# Interface mutations in a nanobody designed against a bacterial DNA-binding protein

The starting design was a 122-residue nanobody (VHH) that lay across a largely helical surface of its target, a DNA-binding protein from Gammaproteobacteria.

Target sequence: MSIDQISLPKGVGPHAAKLLDAITGASTYEELNRAGGKAEGFVLGLESAKAIKSQIAESLYVAYDDAASNRAGELKG

Starting design: AVQLQASGGGFVQPGGSLRLSCAASGFTDSIYKRGWFRQAPGKEREFVSAINLIDGITYYADSVKGRFTISRDNSKNTVYLQMNSLRAEDTATYYCAAKTPGHRGLFRYDYWGQGTQVTVSS

A model of the two together, with the target as the first chain:
């Protein structure tokens, strides 16, 4: 699932995309885990502040986790 | 607690095949992703493959794409790694792992098996 297909509040999309870029561009497992943690914190903050509903939060988590899994496969290979 | 038991390792010649199994038991209802990792002596543990149990999407390290296939049998809480066209560099202890949903640990696996040895040698 692409982040472009997820309905997000005004102004949130560019930051959500920047966090995805950090995941896809990570050079080490440590860097990948750090980028993922930032993305998780972002989604948690949006959901906790009620800026997004739980269904949207889950979609973001899945998108970030999919990107991280793909990047993990690219590292060391 | 979740317990993972990996099996199916062994000795095989280059070009050969093995199928690894990883059975899960205990409180498995929160597991959403299963993965395989490997570690050769003196090397860092590396990602091999994973499957998302919700949507069935699979992931592979570039070094194993086209040769290894991850699959699952939900009725047995078991995932498999079919390893074809094995090479000497595939020699390692293979660990299965399981991931639960949560805000932390998007890239961390929460439960790990003891591992099964795969040795590829002529």
């Amino acid at each position: 699932m692409s982040i472009d297909q997820i309905s997000l509040p005004k102004g949130v999309g560019p930051h959500a995309a920047k966090l995805l870029d950090a995941i896809t561009g990570a050079s080490t497992y440590e860097e990948l885990n750090r980028a993922g943690g930032k993305a998780e914190g972002f989604v948690l903050g949006l959901e906790s502040a009620k800026a997004i509903k739980s269904q949207i939060a889950e979609s973001l988590y899945v998108a970030y986790d999919d990107a991280a899994s793909n990047r993990a496969g690219e590292l060391k290979g | 607690a979740v317990q993972l038991q990996a099996s199916g390792g062994g000795f095989v010649q280059p070009g050969g095949s093995l199928r690894l199994s990883c059975a899960a038991s205990g409180f498995t209802d929160s597991i959403y992703k299963r993965g395989w990792f490997r570690q050769a002596p003196g090397k860092e543990r590396e990602f091999v493959s994973a499957i998302n149990l919700i949507d069935g999407i699979t992931y592979y390290a570039d070094s194993v794409k086209g040769r290894f296939t991850i699959s699952r049998d939900n009725s047995k809480n078991t995932v498999y790694l079919q390893m074809n066209s094995l090479r000497a560099e595939d020699t390692a202890t293979y660990y299965c792992a399981a991931k639960t949903p949560g805000h932390r640990g998007l890239f961390r696996y929460d439960y790990w098996g003891q591992g099964t040895q795969v040795t590829v040698s002529s």

All structures and binding effects were computed rather than measured. Residues are numbered sequentially along each chain.

In the binder's CDR1, Tyr32 hydrogen-bonded to target Asp65, while Lys33 formed a salt bridge with that aspartate and a hydrogen bond to target Ser69. Tyr59 of CDR2 lay against target Asp66, Ser69 and Asn70. CDR3 residues His103 to Phe107 spanned the target from Tyr61, past Glu40, to Leu32 and Asn33. Framework residues Phe47 and Asp62 made backbone hydrogen bonds with target Tyr29 and Gly73, respectively.

## Round 1: K33A and H103M

Introduced into the starting design, K33A and H103M produced a predicted loss in binding. Alanine could not reproduce the lysine's bonds to target Asp65 and Ser69, and methionine replaced a ring that had rested on target Tyr61. The variant could not be placed reliably, and the two effects were inseparable.

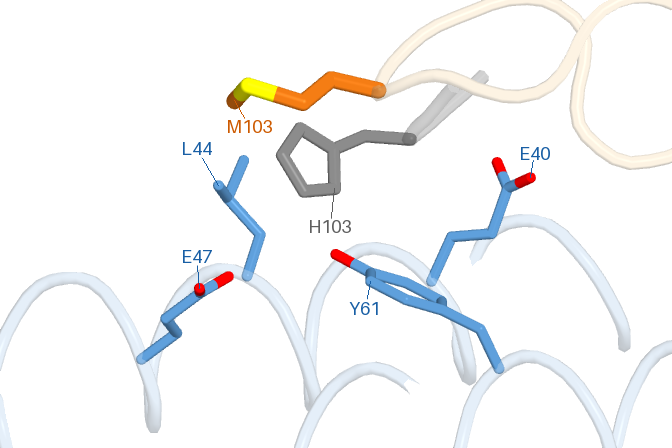
H103M overlaid on the earlier design's pose, with the old side chain in gray, the new in orange and target Glu40, Leu44, Glu47 and Tyr61 in blue. Throughout, dashed lines are the polar contacts of just the one model drawn; the text counts only contacts that most of the models share.

## Round 2: K33H and H103K

In the prediction, K33H and H103K left the nanobody binding less tightly. Histidine, shorter than lysine and mostly uncharged, was probably a poorer partner for target Asp65, although losing the ring beside target Tyr61 may also have mattered. No dependable pose emerged.

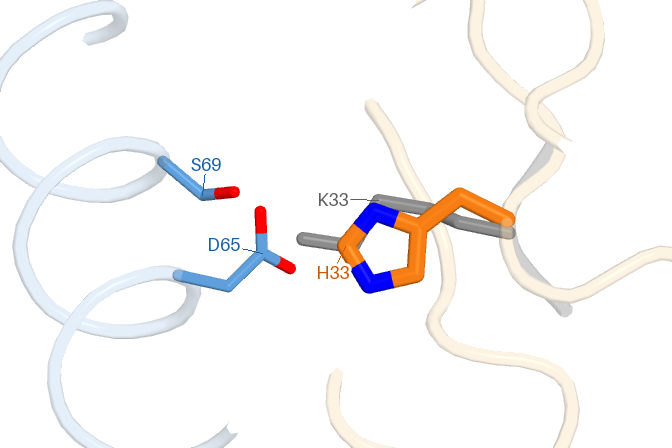
K33H superimposed on the earlier pose, beside target Asp65 and Ser69.

## Round 3: F107Y

The F107Y variant was predicted to bind worse. Binder Phe107 had packed against target Leu32 and Asn33. Tyrosine adds only a hydroxyl, so the site may lack room or a partner for a polar ring tip, though the variant's placement was too uncertain to show this.

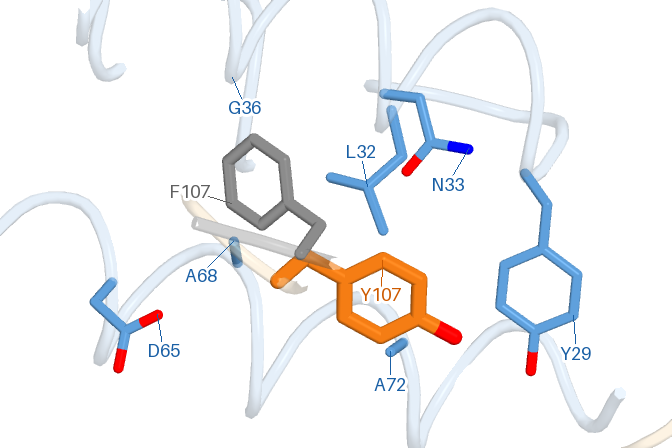
F107Y among target residues including Tyr29, Leu32, Asn33 and Ala72.

## Round 4: L106S

With L106S, the binder was predicted to grip the target far better, and this became the best design so far. Leucine had lain against the acidic target residues Glu40 and Asp65, whereas serine sat against target Gly36. Backbone hydrogen bonding to Glu40 shifted from binder Arg104 and Gly105 to His103, and binder Tyr32 and Phe47 gained packing against target Asp65 and Tyr29, respectively. Removing a hydrophobic group from charged surroundings plausibly let the loop settle more favorably.

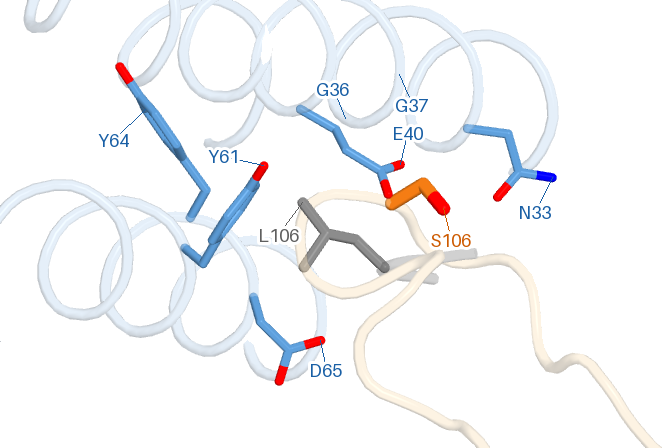
L106S with nearby target residues, including Gly36, Glu40 and Asp65.

## Round 5: K33H and R108S

Added to the L106S design, K33H and R108S produced a large loss in computed binding. Binder Lys33 had bonded to target Asp65 and Ser69, while Arg108 only grazed target Asn33. Removing two positive charges may have been costly against this acidic site, but there was no reliable pose to examine.

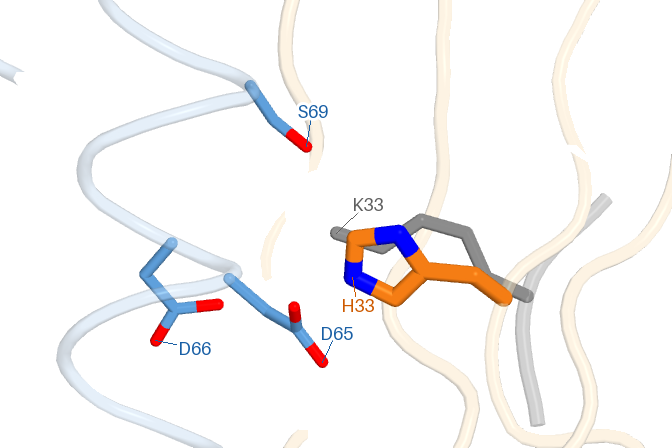
K33H near target Asp65, Asp66 and Ser69.

## Round 6: K33H

K33H alone left the nanobody binding less tightly in the model. Histidine touched target Asp65 but kept neither the salt bridge nor the bond to target Ser69, and binder Tyr32 lost its hydrogen bond to Asp65. Binder Asn52 gained one to target Asp66, but binder Asp55 also approached that like charge. The loss was smaller than in round 5, suggesting that R108S had contributed there.

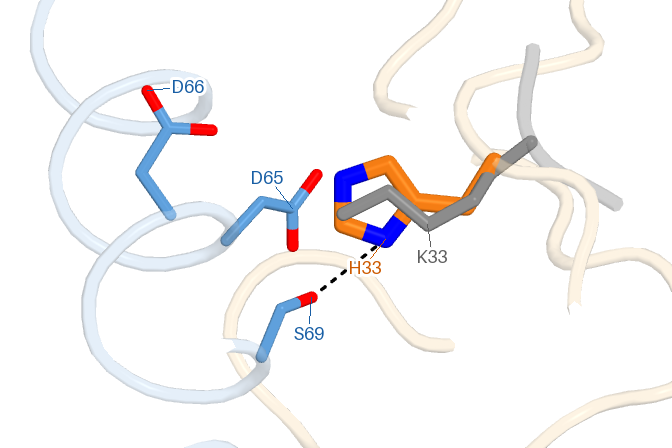
K33H with target Asp65, Asp66 and Ser69.

## Round 7: Y32K and R104N

The variant carrying Y32K and R104N was predicted to bind far worse. Binder Tyr32 had bonded to and packed against target Asp65, and Arg104 had paired with target Glu58 while lying on Tyr61. Either replacement could have been responsible, and the new contacts could not be established.

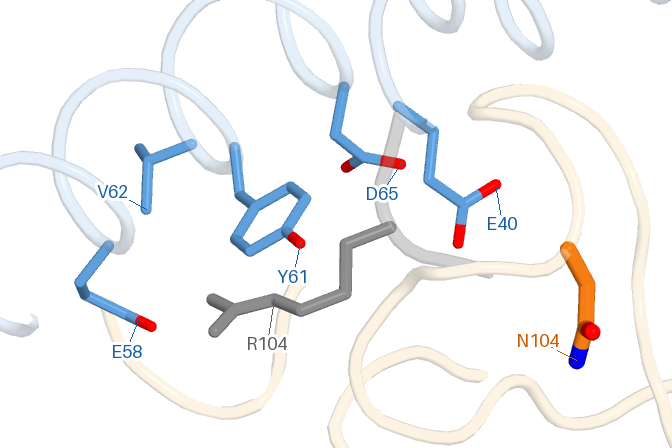
R104N laid onto the earlier pose, near target Glu40, Glu58 and Tyr61.

## Round 8: F107S

With F107S, the modelled grip was far weaker. The phenyl ring had nestled among target Tyr29, Leu32, Asn33 and Ala72, whereas serine offered only a hydrogen bond to Asn33. Together with round 3, this pointed to a site that favors a large, nonpolar side chain.

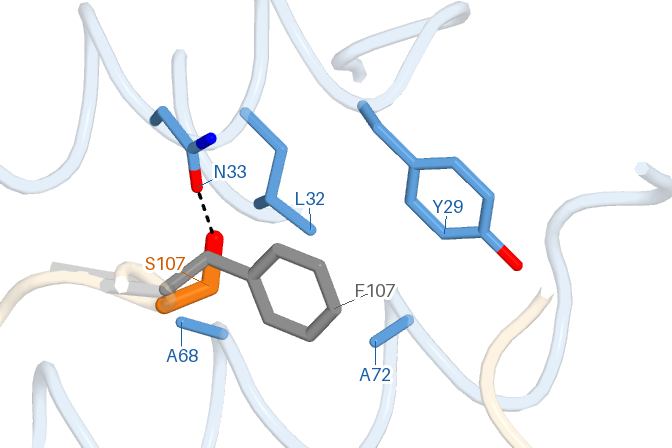
F107S among target Tyr29, Leu32, Asn33, Ala68 and Ala72.

## Round 9: K33R

Introduced into the best design so far, K33R caused a large predicted loss in binding. Arginine preserved the charge, so the lysine's bonds to target Asp65 and Ser69 probably also depended on its reach and compact amino group. Without a trustworthy pose, this remained an inference.

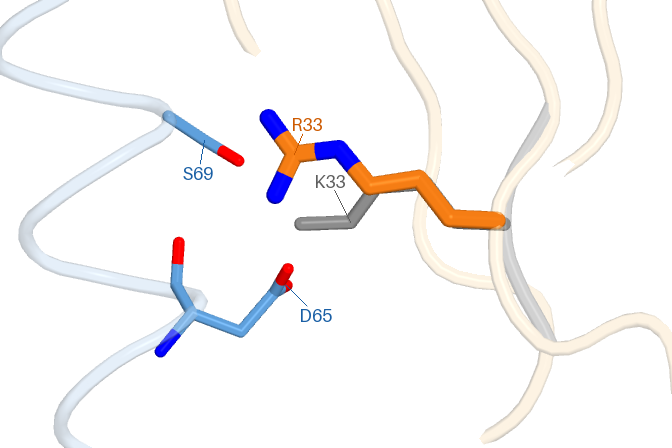
K33R overlaid on the earlier pose, beside target Asp65 and Ser69.

## Round 10: Y32F and S106D

Y32F and S106D were expected to leave the nanobody binding far less tightly. Phenylalanine lacked the hydroxyl available for bonding to target Asp65. Aspartate, replacing the serine against target Gly36, may have been repelled by nearby Glu40. The binding mode was unresolved, and neither mutation was tested alone.

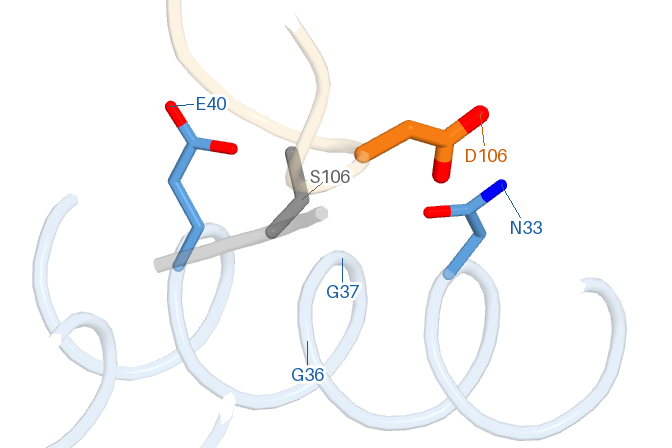
S106D superimposed on the earlier pose, with target Asn33, Gly36, Gly37 and Glu40.

## Round 11: R104S

The R104S variant bound far worse in the prediction. Although its position on the target was uncertain, serine was presumably too short to replace arginine's salt bridge to target Glu58 or its packing on Tyr61. Shortening this side chain could likewise have contributed in round 7.

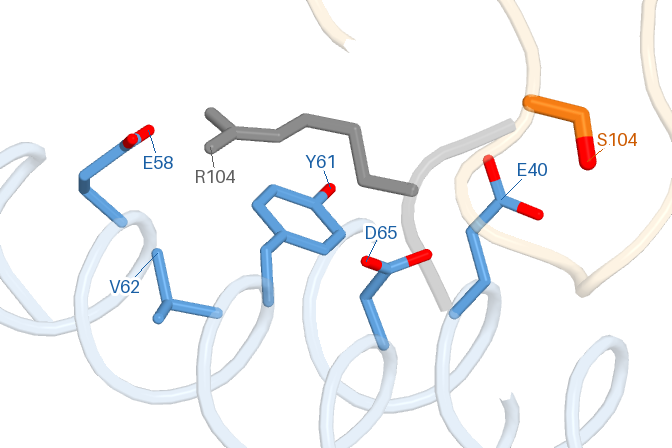
R104S laid onto the earlier pose, near target Glu58, Tyr61 and Val62.

## Round 12: R108T

With R108T, the predicted grip was about the same, and the mutation was not retained. Both residues merely brushed target Asn33. Binder Phe107 exchanged packing on target Tyr29 for Ala68, and binder His103 lost its backbone bond to target Glu40. Arginine thus seemed dispensable here, and the contacts did not explain the apparent cost of serine in round 5.

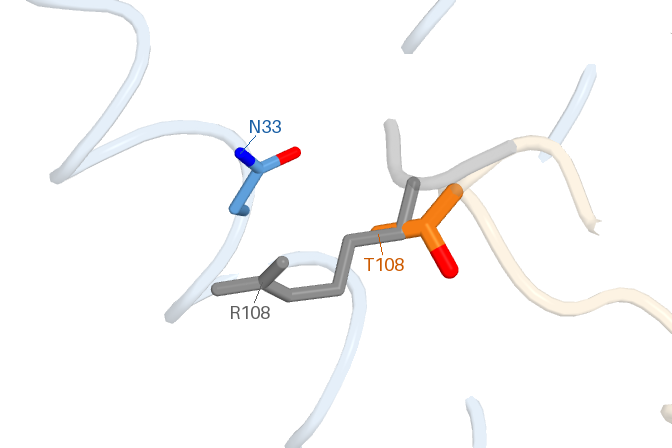
R108T beside target Asn33.

## Round 13: G105I and S106Q

Introduced into the L106S design, G105I and S106Q produced a large gain in predicted binding, and both were carried forward. Where glycine had only skimmed the surface, binder Ile105 packed against target Gly36, Ala39, Glu40, Tyr61 and Tyr64. Binder Gln106 hydrogen-bonded to target Asn33 and lay against Gly37. Both new residues, along with Arg104, made backbone hydrogen bonds to target Glu40.

Filling a partly nonpolar hollow and adding polar bonds apparently outweighed the loss of binder His103's bond to Glu40 and binder Lys99's salt bridge to target Asp65. Neither mutation could be credited alone.

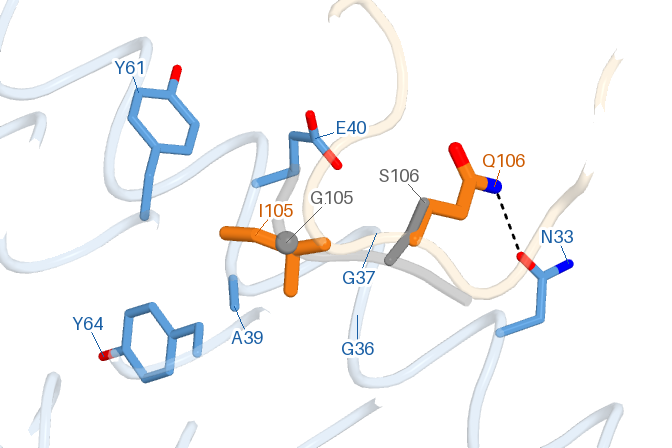
G105I and S106Q with target Asn33, Gly36, Gly37, Ala39, Glu40, Tyr61 and Tyr64.

## Round 14: Y59Q and Q106T

As modelled, Y59Q and Q106T left the nanobody binding far less tightly. The first removed a tyrosine that had hydrogen-bonded to target Asp66 and covered Ser69 and Asn70. The second shortened the side chain that had reached target Asn33. Either could have mattered, and no convincing pose was obtained.

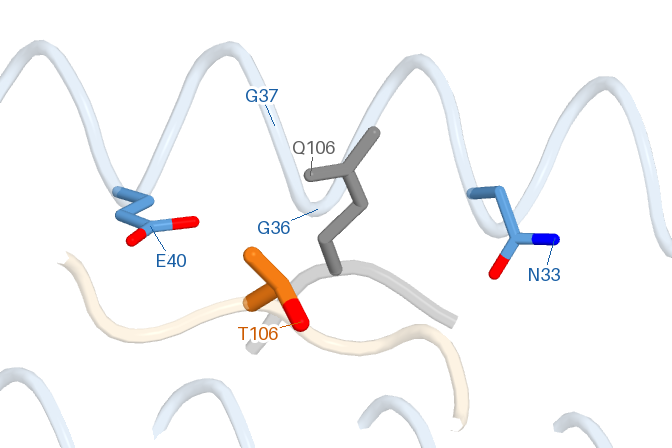
Q106T near target Asn33, Gly36, Gly37 and Glu40.

## Round 15: K33A

The K33A variant was predicted to bind far worse. Alanine made no persistent contact in place of the lysine's bonds to target Asp65 and Ser69. Binder Gln106 also lost touch with target Asn33, and binder Glu46 with target Tyr29, suggesting that the lysine helped to position the wider interface.

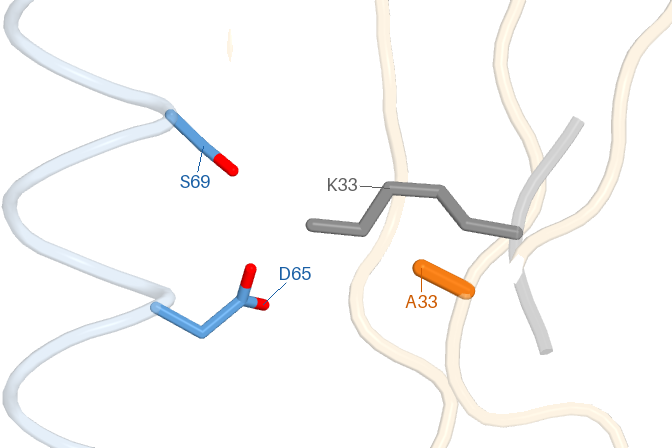
K33A beside target Asp65 and Ser69.

## Round 16: G102N and I105Y

With G102N and I105Y, the computed grip was far weaker. Binder Gly102 had lightly touched target Glu40, and asparagine found no stable partner. Binder Tyr105 still packed against target Glu40 and Tyr61, but no longer against Gly36, Ala39 or Tyr64, and binder positions 104 and 105 lost their backbone bonds to Glu40. The ring may have been too bulky for the hollow, although an effect of G102N could not be excluded.

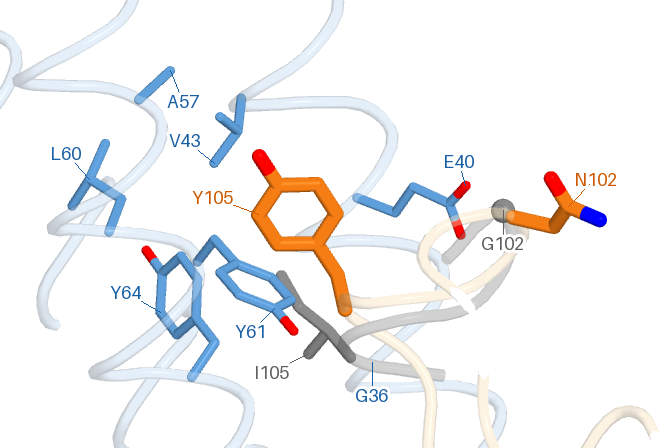
I105Y and G102N with target residues including Gly36, Glu40, Tyr61 and Tyr64.

## Round 17: N52R and G102A

Added to the best design so far, N52R and G102A produced a predicted gain in binding, and both were kept. Binder Asn52 had scarcely reached target Asp65, whereas arginine formed salt bridges with target Asp65 and Asp66 and packed against Val62. Binder Ala102, like glycine, only grazed target Glu40, and binder Arg104 lost its salt bridge to target Glu58. The new charge pairing was a plausible explanation, but the mutations were not tested separately.

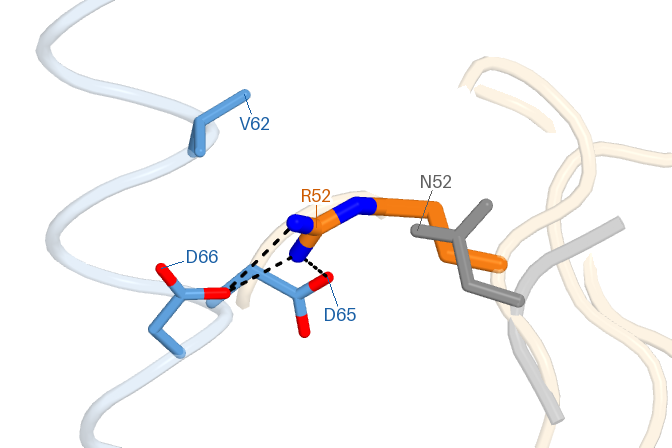
N52R with target Val62, Asp65 and Asp66.

## Round 18: K33Y

K33Y was predicted to leave the nanobody binding less tightly. Tyrosine hydrogen-bonded to target Asp65 and Ser69 and packed against the aspartate, and binder Arg104 regained its salt bridge to target Glu58. These contacts apparently did not compensate for the lysine's charge.

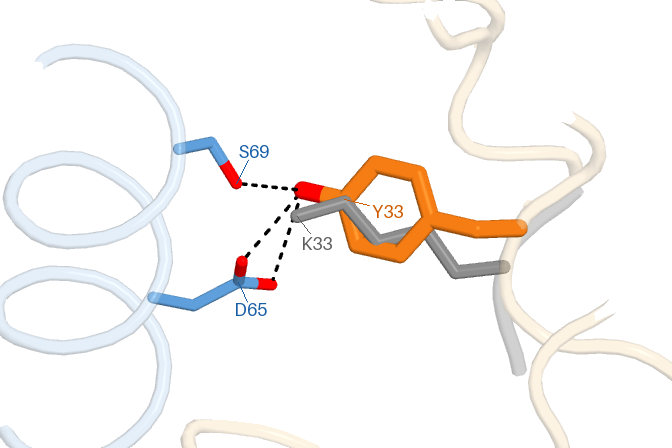
K33Y beside target Asp65 and Ser69.

## The final design and the target's preferences

The best design overall came from round 17. It differed from the start by N52R, G102A, G105I and L106Q, and was predicted to bind far better, with a confidently modelled interface.

Final design: AVQLQASGGGFVQPGGSLRLSCAASGFTDSIYKRGWFRQAPGKEREFVSAIRLIDGITYYADSVKGRFTISRDNSKNTVYLQMNSLRAEDTATYYCAAKTPAHRIQFRYDYWGQGTQVTVSS

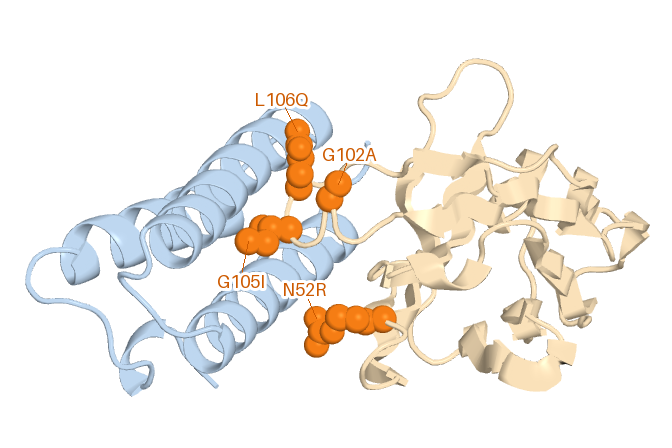
The final complex, with the target in pale blue, the binder in pale orange and the side chains that differ from the start as orange spheres.

The predictions favored positive charge facing target Asp65 and Asp66. Lysine at binder position 33 outperformed alanine, histidine, arginine and tyrosine, and the best design supplemented it with Arg52. Binder Tyr59 covered the adjoining surface, while framework residues Glu44, Glu46, Phe47 and Asp62 contacted the region around target Tyr29, Gly73 and Gly77.

In CDR3, the predictions favored a backbone bonded to target Glu40, with a long arginine at 104 lying on target Tyr61, a branched aliphatic residue at 105 between target Ala39 and Tyr64, a neutral polar residue at 106 long enough to reach target Asn33, and phenylalanine at 107 against target Leu32 and Ala72. They argued against replacing binder Lys33, shortening Arg104, placing leucine at 106 or making 107 polar. On the weaker evidence of paired mutations, they also disfavored a bulky ring at 105 and an acidic side chain at 106.